# Editing a nanobody against an Endozoicomonas regulatory protein

The target is a regulatory protein from Endozoicomonas montiporae, possibly a single domain of it.

Target sequence: MKNNRITEAIEMLGLQKLATVCGVTYQAVKKWEKRGRLPRTEWTGETSYATQIEKATDGRISRKQLISTPSAE

Starting nanobody, numbered sequentially along the chain: QVQLQESGGGLVQAGDSLRLSCTTSGSISSFKSMGWFRQAPGEEREFGASIIIGGVTFYADSVKGRFTISRDNAKNTVYLQMNSLKAEDTAVYYCAAASELAFYRASEYDYWGQGTQVTVSS

In silico complex, binder last:
């Protein structure tokens, strides 16, 4: 299976820590991983999950990498 | 104005433990992040540990397994428990706080204490 950037973030931080950093449930993070993308609110500017993940990984996963594929809804 | 005050520094022997405290002048719950940085003579200030809202912690590799950051909201205090101290841990230790999530970089923190000296003799 080809890894996506969300799977990479989970491997670096852990599922629970990633969920806490973003202020969401771990089920939400698992949904992101399954779809390979952050929710539509990242593209509308309503949320800043990509920025927090970049900071929490010390830049190893960039915001740009996380939002390169637009949300389908 | 937010004020941070470190205490608990001192002179100890290698292998000893020491607990630093950092008390805030306002409610600690107004900060999403608290952290400890340190600066040895002739070195740049470096990250030690941080704790964010929700109790999640981050550590520099050099201190993992030896240092523990914690917070007590009722006392408006963040702690750094330092075990198995080494001569390399000798530094001025600074408490830092941020209103937003902050992690490894000093530039992410808005407020700083004046520092407390920790000296570990071998």
């Amino acid at each position: 299976m080809k890894n996506n950037r969300i799977t990479e973030a989970i491997e670096m931080l852990g599922l629970q820590k990633l969920a806490t950093v973003c202020g969401v449930t771990y089920q939400a993070v698992k949904k992101w991983e399954k779809r390979g993308r952050l929710p539509r609110t990242e593209w509308t500017g309503e949320t800043s999950y990509a920025t927090q993940i970049e900071k929490a990984t010390d830049g190893r996963i960039s915001r740009k990498q996380l939002i390169s594929t637009p949300s389908a809804e | 104005q937010v004020q941070l005050q470190e205490s608990g520094g001192g002179l100890v022997q290698a292998g000893d433990s020491l607990r630093l405290s950092c008390t805030t002048s306002g409610s600690i719950s107004s900060f999403k992040s608290m952290g400890w940085f340190r600066q040895a003579p002739g070195e740049e200030r470096e990250f030690g540990a941080s704790i964010i809202i929700g109790g999640v912690t981050f550590y520099a590799d050099s201190v993992k397994g030896r240092f523990t950051i914690s917070r007590d909201n009722a006392k408006n205090t963040v702690y750094l428990q330092m075990n198995s101290l080494k001569a390399e841990d000798t530094a001025v230790y600074y408490c830092a706080a941020a209103s937003e999530l902050a992690f490894y970089r000093a530039s992410e923190y808005d407020y700083w204490g004046q520092g407390t000296q920790v000296t570990v003799s071998s």

All structures here are computed models, and all outcomes are predictions rather than measurements.

## 1. Tyr104 to Phe

The binder's Tyr104, in CDR3, rests against the target's Ala56 and Asp58. Removing its hydroxyl is predicted to boost binding, and this mutant becomes the working design. Phe keeps both contacts, which suggests that the ring does the packing and the hydroxyl may have cost more to shield from water than it returned.

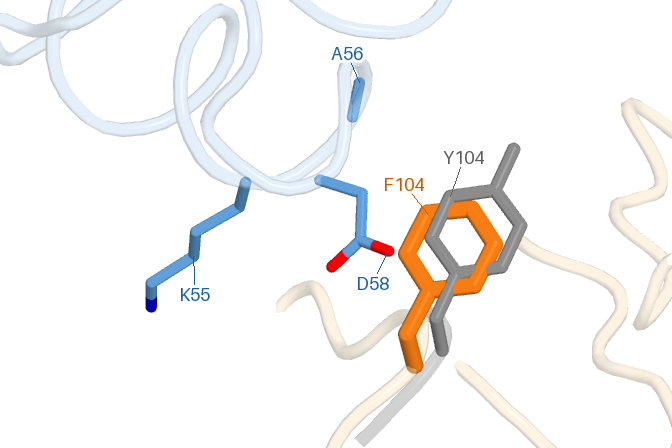
Tyr104 to Phe near target Lys55, Ala56 and Asp58, with the old side chain gray, the new one orange and target residues blue. The close-ups each come from a single predicted structure, whose polar contacts are dashed; the description keeps to bonds found in a majority of the models.

## 2. Phe58 to Ile

In CDR2, the binder's Phe58 lies against the target's Lys17 and Ala56. The change to Ile is computed to be strongly unfavorable and is dropped. The model finds no dependable placement for the binder, perhaps because a short, branched side chain cannot span both residues as a flat ring does.

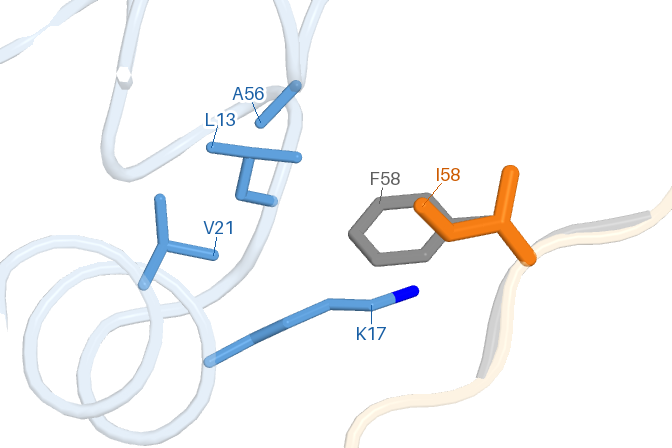
Phe58 to Ile, overlaid on the earlier pose, with target Leu13, Lys17, Val21 and Ala56.

## 3. Val56 to Glu, Phe58 to Asp, Phe104 to Lys

The binder's Val56 touches target Lys17 and Thr20, while its Phe58 and Phe104 flank target Ala56. With all three charged, the mutant is less likely to bind, by the model, and is set aside. Its pose is uncertain. The charges look complementary to target Lys17 and Asp58, but probably cannot repay the loss of nonpolar packing.

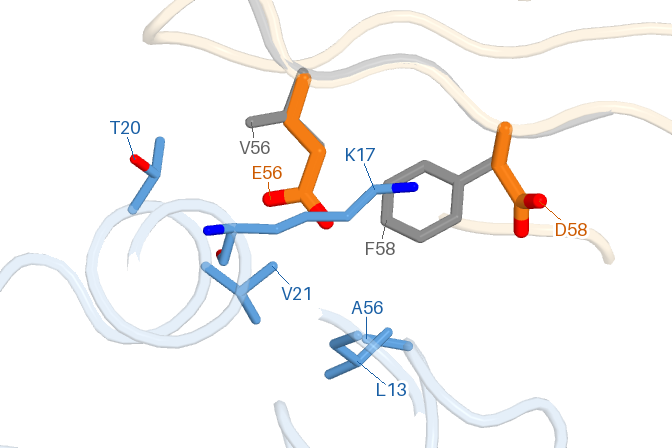
Val56 to Glu and Phe58 to Asp, overlaid on the earlier pose, near target Lys17, Thr20 and Ala56.

## 4. Ile53 to Val, Thr57 to Val, Arg105 to Glu

In the working design, Ile53 grazes target Thr20, Thr57 makes a backbone hydrogen bond to target Lys17, and Arg105 has no lasting contact. Together the edits are predicted to diminish binding sharply, and none is kept. No clear complex emerges. Glu might repel target Asp58, which Arg105 paired with in the starting design, but the blame cannot be divided.

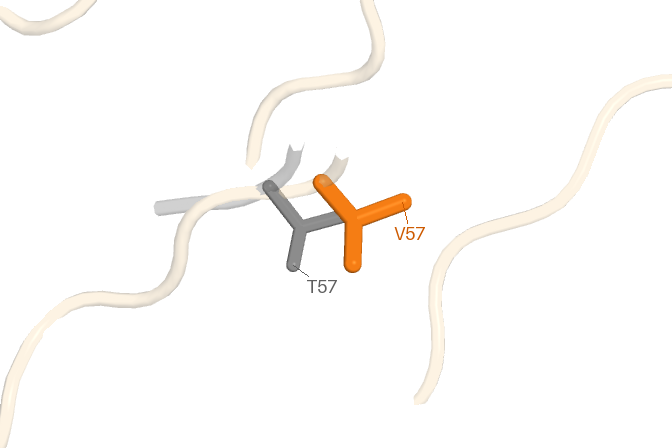
Thr57 to Val, with no target residue near enough to be drawn.

## 5. Gly54 to Trp, Phe58 to Leu, Phe103 to Met

The binder's Gly54 only brushes target Thr20, and its Phe58 meets Lys17 and Ala56. Phe103, in CDR3, covers the target's Val21, Lys55 and Ala56. The model makes this mutant far less likely to bind, so it is discarded. Its docking is unresolved, and either the loss of two rings or the bulk replacing a flexible glycine could be responsible.

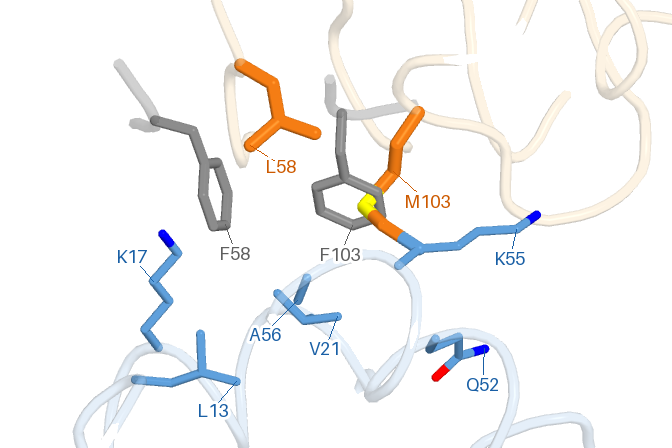
Phe103 to Met and Phe58 to Leu near target Lys17, Val21, Lys55 and Ala56.

## 6. Glu108 to Val

Glu108, in the binder's CDR3, makes only glancing contact with target Lys55. Val here is computed to be highly unfavorable, and Glu stays. The mutant has no reliable pose. So light a contact hardly explains this, though the acid may attract the lysine from a distance or help shape the loop.

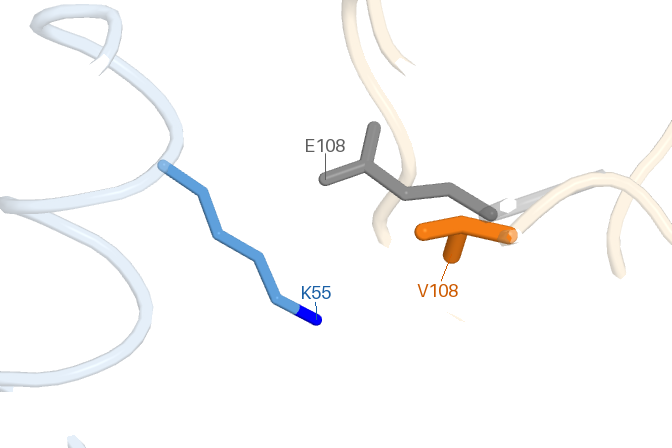
Glu108 to Val, overlaid on the earlier pose, beside target Lys55.

## 7. Arg105 to Ile

The binder's Arg105 has no consistent partner on the target in the working design. Ile is predicted to diminish binding greatly and is not adopted. The model cannot settle on a complex, and the contacts offer no explanation. An effect on the conformation of CDR3 is one possibility.

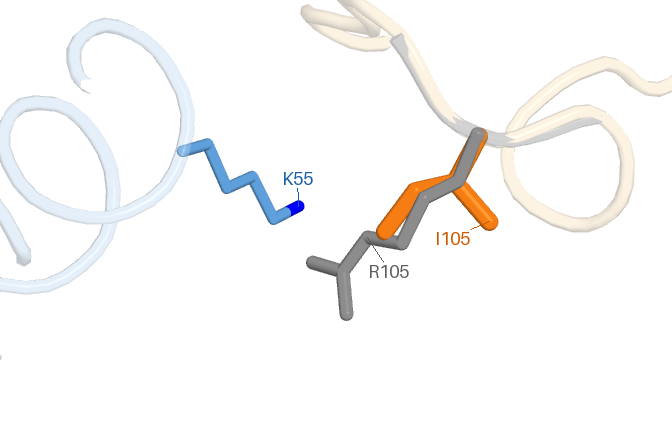
Arg105 to Ile, overlaid on the earlier pose, near target Lys55.

## 8. Phe103 to Tyr

This edit adds a hydroxyl to the binder ring that covers target Val21, Lys55 and Ala56. The mutant is about as likely to bind as before, by the model, so Phe remains. Tyr preserves that packing and adds a hydrogen bond to target Gln52, while the binder's Ile52 loses touch with Val21. The gain and loss may cancel.

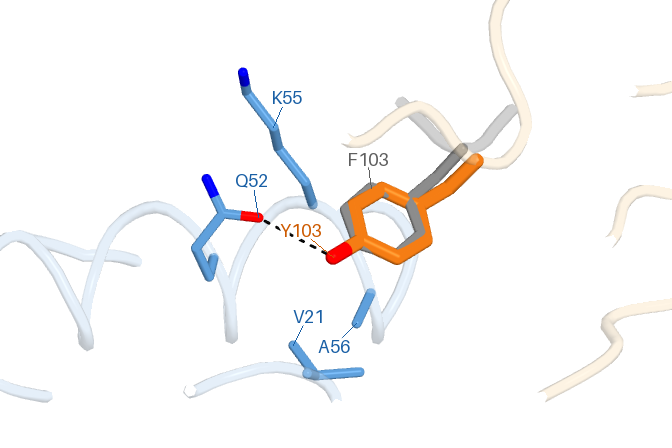
Phe103 to Tyr among target Val21, Gln52, Lys55 and Ala56.

## 9. Phe103 to Trp

A double ring now replaces the binder's Phe103 against target Val21, Lys55 and Ala56. The edit is computed to be very unfavorable and goes no further. No convincing pose is found. Since Tyr fits, this spot may accept extra length more readily than the width of an indole.

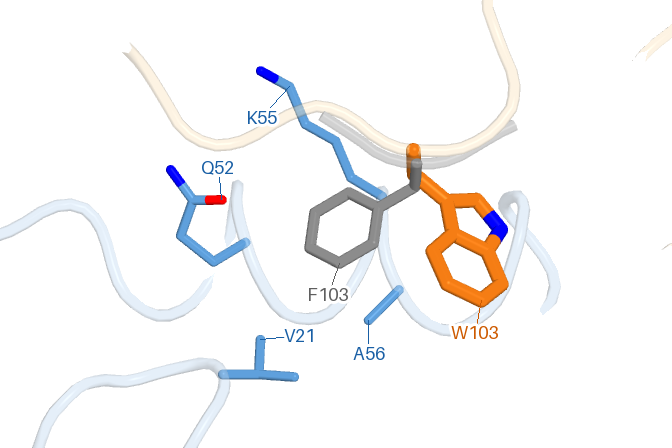
Phe103 to Trp, overlaid on the earlier pose, with target Val21, Gln52, Lys55 and Ala56.

## 10. Gly54 to Asn, Phe104 to Leu, Glu108 to Arg

The binder's Gly54 and Glu108 lightly touch target Thr20 and Lys55, respectively, while Phe104 sits on Ala56 and Asp58. This combination is predicted to diminish binding severely, leaving the working design unchanged. The binder's position becomes uncertain. Losing the ring and putting a positive charge near a lysine are both plausible causes.

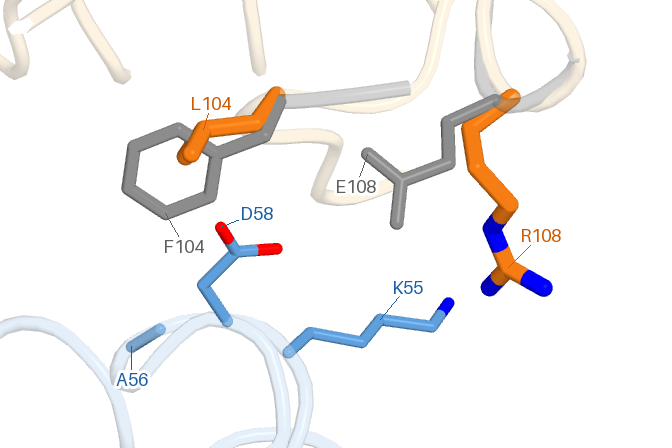
Phe104 to Leu and Glu108 to Arg, overlaid on the earlier pose, near target Lys55, Ala56 and Asp58.

## 11. Phe103 to Ile

Here the binder's ring over target Val21, Lys55 and Ala56 gives way to a smaller, branched side chain. The mutant is more likely to bind, by the model, and becomes the working design. Ile103 keeps Lys55 and Ala56 but gives up Val21. Nearby, the binder's Leu101 gains packing and a backbone hydrogen bond with Lys55, suggesting that Ile lets CDR3 settle more closely against the target helix.

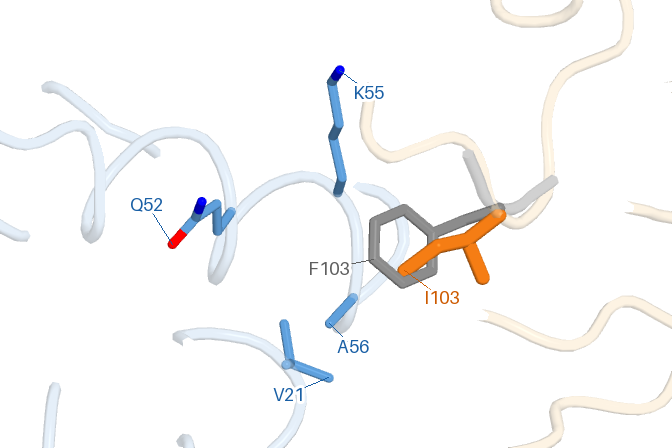
Phe103 to Ile among target Val21, Gln52, Lys55 and Ala56.

## 12. Val56 to Ile, Leu101 to Val, Arg105 to Tyr

The binder's Val56 touches target Lys17 and Thr20, and Leu101 engages Gln52 and Lys55. In the present working design, Arg105 again forms a salt bridge with target Asp58. The three edits are computed to be markedly unfavorable and are abandoned. No trustworthy pose remains. Val101 has less reach and Tyr105 cannot form the ion pair, but neither effect is isolated.

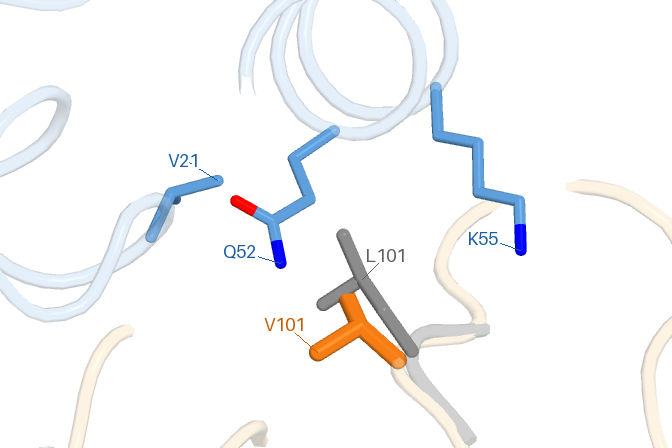
Leu101 to Val, overlaid on the earlier pose, with target Val21, Gln52 and Lys55.

## 13. Phe58 to Trp

This edit enlarges the binder ring lying on target Lys17 and Ala56. The model rates the mutant much less likely to bind, and Phe is retained. With no well-defined complex to inspect, the cause is unclear, although the larger ring may not seat properly with CDR2 otherwise unchanged.

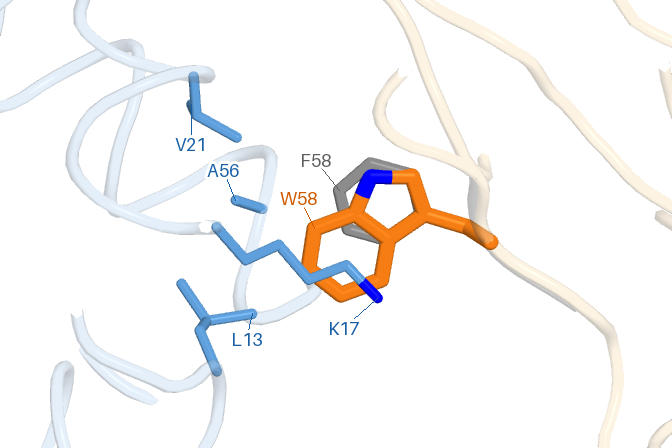
Phe58 to Trp, overlaid on the earlier pose, with target Leu13, Lys17, Val21 and Ala56.

## 14. Ile103 to Leu

The binder's Ile103 contacts target Lys55 and Ala56. Swapping in its isomer is predicted to diminish binding steeply, so Ile stays. The mutant lacks a dependable pose. Leu is similarly hydrophobic but branches one carbon farther from the backbone, so exact shape appears to matter here.

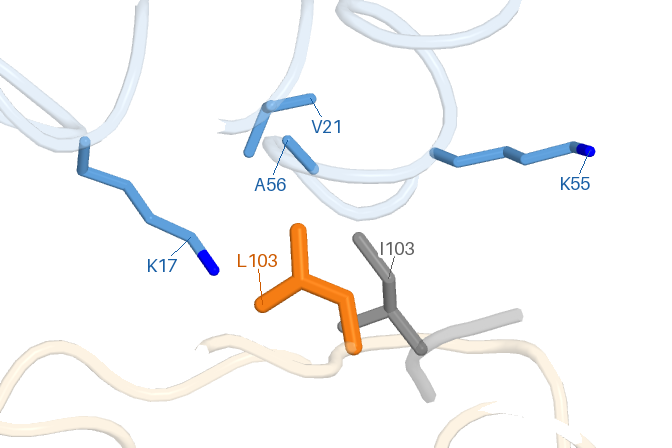
Ile103 to Leu near target Lys17, Val21, Lys55 and Ala56.

## 15. Phe104 to Met

The binder's Phe104 leans on target Ala56 and Asp58. Met is computed to be strongly unfavorable and is not carried forward. The model gives no firm placement. A flexible chain probably cannot reproduce the flat, rigid surface that Phe and Tyr both present.

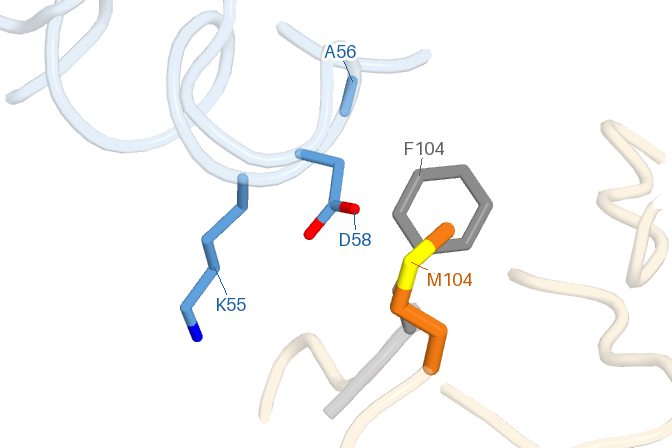
Phe104 to Met beside target Lys55, Ala56 and Asp58.

## 16. Leu101 to Ser

The binder's Leu101 nestles against target Gln52 and Lys55, with a backbone hydrogen bond to the latter. With Ser, the mutant is far less likely to bind, by the model, and is dropped. Its pose is unresolved. Ser could in principle make the same backbone bond, so the missing nonpolar bulk is the likelier cause.

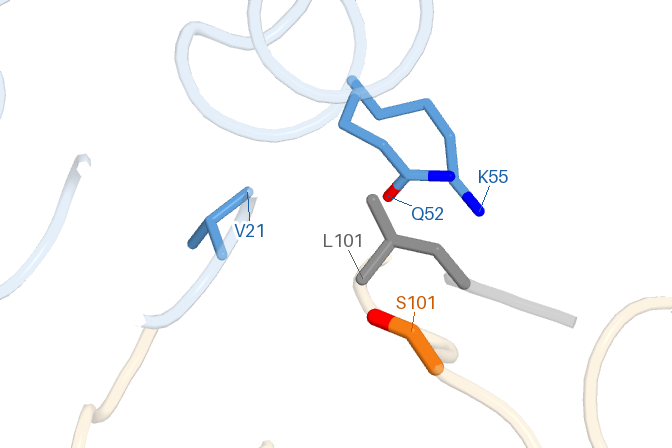
Leu101 to Ser near target Val21, Gln52 and Lys55.

## 17. Val56 to Trp

The binder's Val56 offers a small surface to target Lys17 and Thr20. Trp is predicted to diminish binding substantially, and the working design keeps Val. No reliable complex forms in the model. Fitting an indole here may require an adjustment of CDR2 that this edit alone does not produce.

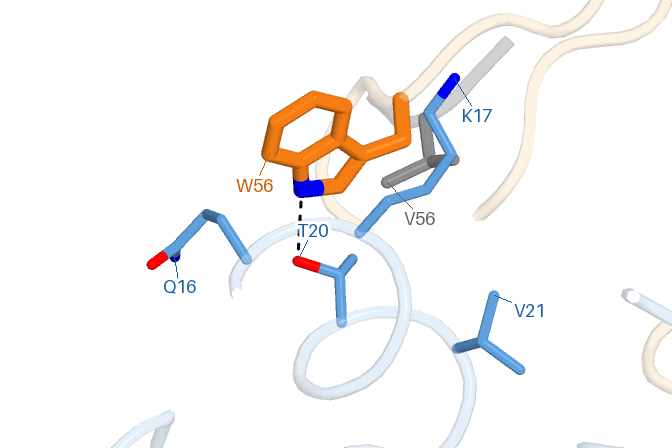
Val56 to Trp near target Gln16, Lys17, Thr20 and Val21.

## 18. Gly55 to Asp, Val56 to Trp, Phe58 to Trp

The binder's Gly55 has no stable target contact, its Val56 touches Lys17 and Thr20, and its Phe58 touches Lys17 and Ala56. Together these edits are predicted to boost binding, and all three enter the working design.

Trp56 packs against the target's Gln16, Lys17 and Thr20 and hydrogen-bonds to Thr20. Trp58 covers the target's Lys17, Val21 and Ala56 and hydrogen-bonds to the Ala56 backbone. Indoles suit this surface, offering both a broad face for lysine's carbon chain and an NH donor. CDR3 gives up some ground: Ile103 loses Lys55, Phe104 loses Ala56, and the Arg105 salt bridge disappears.

Each Trp was strongly unfavorable alone, so the gain depends on the combination. The binder's Asp55 makes no lasting contact and might reshape the loop, but no mutant separates its role from cooperation between the rings.

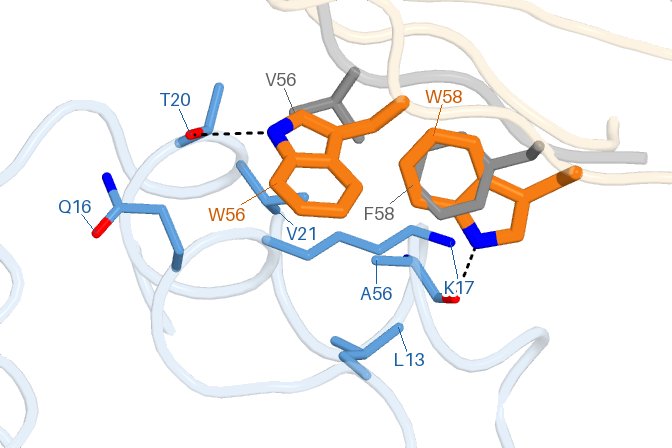
Phe58 to Trp and Val56 to Trp with target Leu13, Gln16, Lys17, Thr20, Val21 and Ala56.

## The resulting design and what the target favors

Mutant 18 is the best overall, carrying Asp55, Trp56, Trp58, Ile103 and Phe104. It is predicted to be far more likely to bind than the starting nanobody, though the modeled interface is only moderately certain.

Final sequence: QVQLQESGGGLVQAGDSLRLSCTTSGSISSFKSMGWFRQAPGEEREFGASIIIGDWTWYADSVKGRFTISRDNAKNTVYLQMNSLKAEDTAVYYCAAASELAIFRASEYDYWGQGTQVTVSS

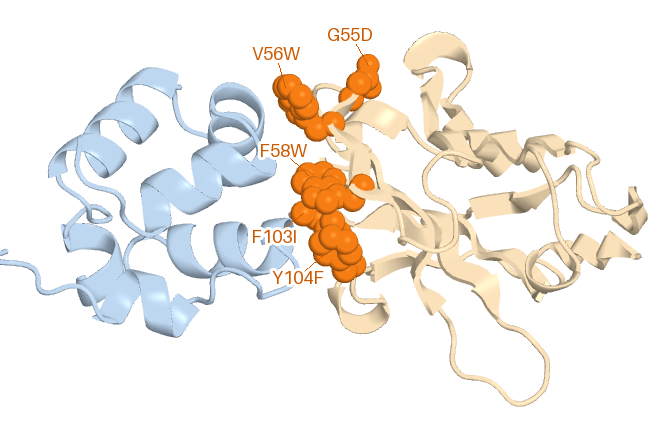
The whole final complex, with the target pale blue, the binder pale orange and side chains that differ from the start as orange spheres.

The predictions favor close packing on the target's helical surface around Lys17, Thr20, Val21, Gln52, Lys55 and Ala56, secured by a few hydrogen bonds. In the binder's CDR2, they favor Trp at both 56 and 58, introduced together with Asp55. Ile52 adds contact with target Val21, and the Thr57 backbone bonds to Lys17.

In CDR3, they favor Leu101 against target Val21, Gln52 and Lys55, compact Ile103 against Ala56, and a Phe ring at 104 against Asp58. Glu108, which ends up against target Lys55, and Arg105 are best retained, since every mutant replacing either fared poorly.

The predictions argue against either CDR2 tryptophan alone, Ile at 58, Ser at 101, Trp or Leu at 103, Met at 104, and trading several packing residues for charges. Similar chemistry is no guarantee of a similar fit, and an edit that is unfavorable alone can still belong in a favorable combination.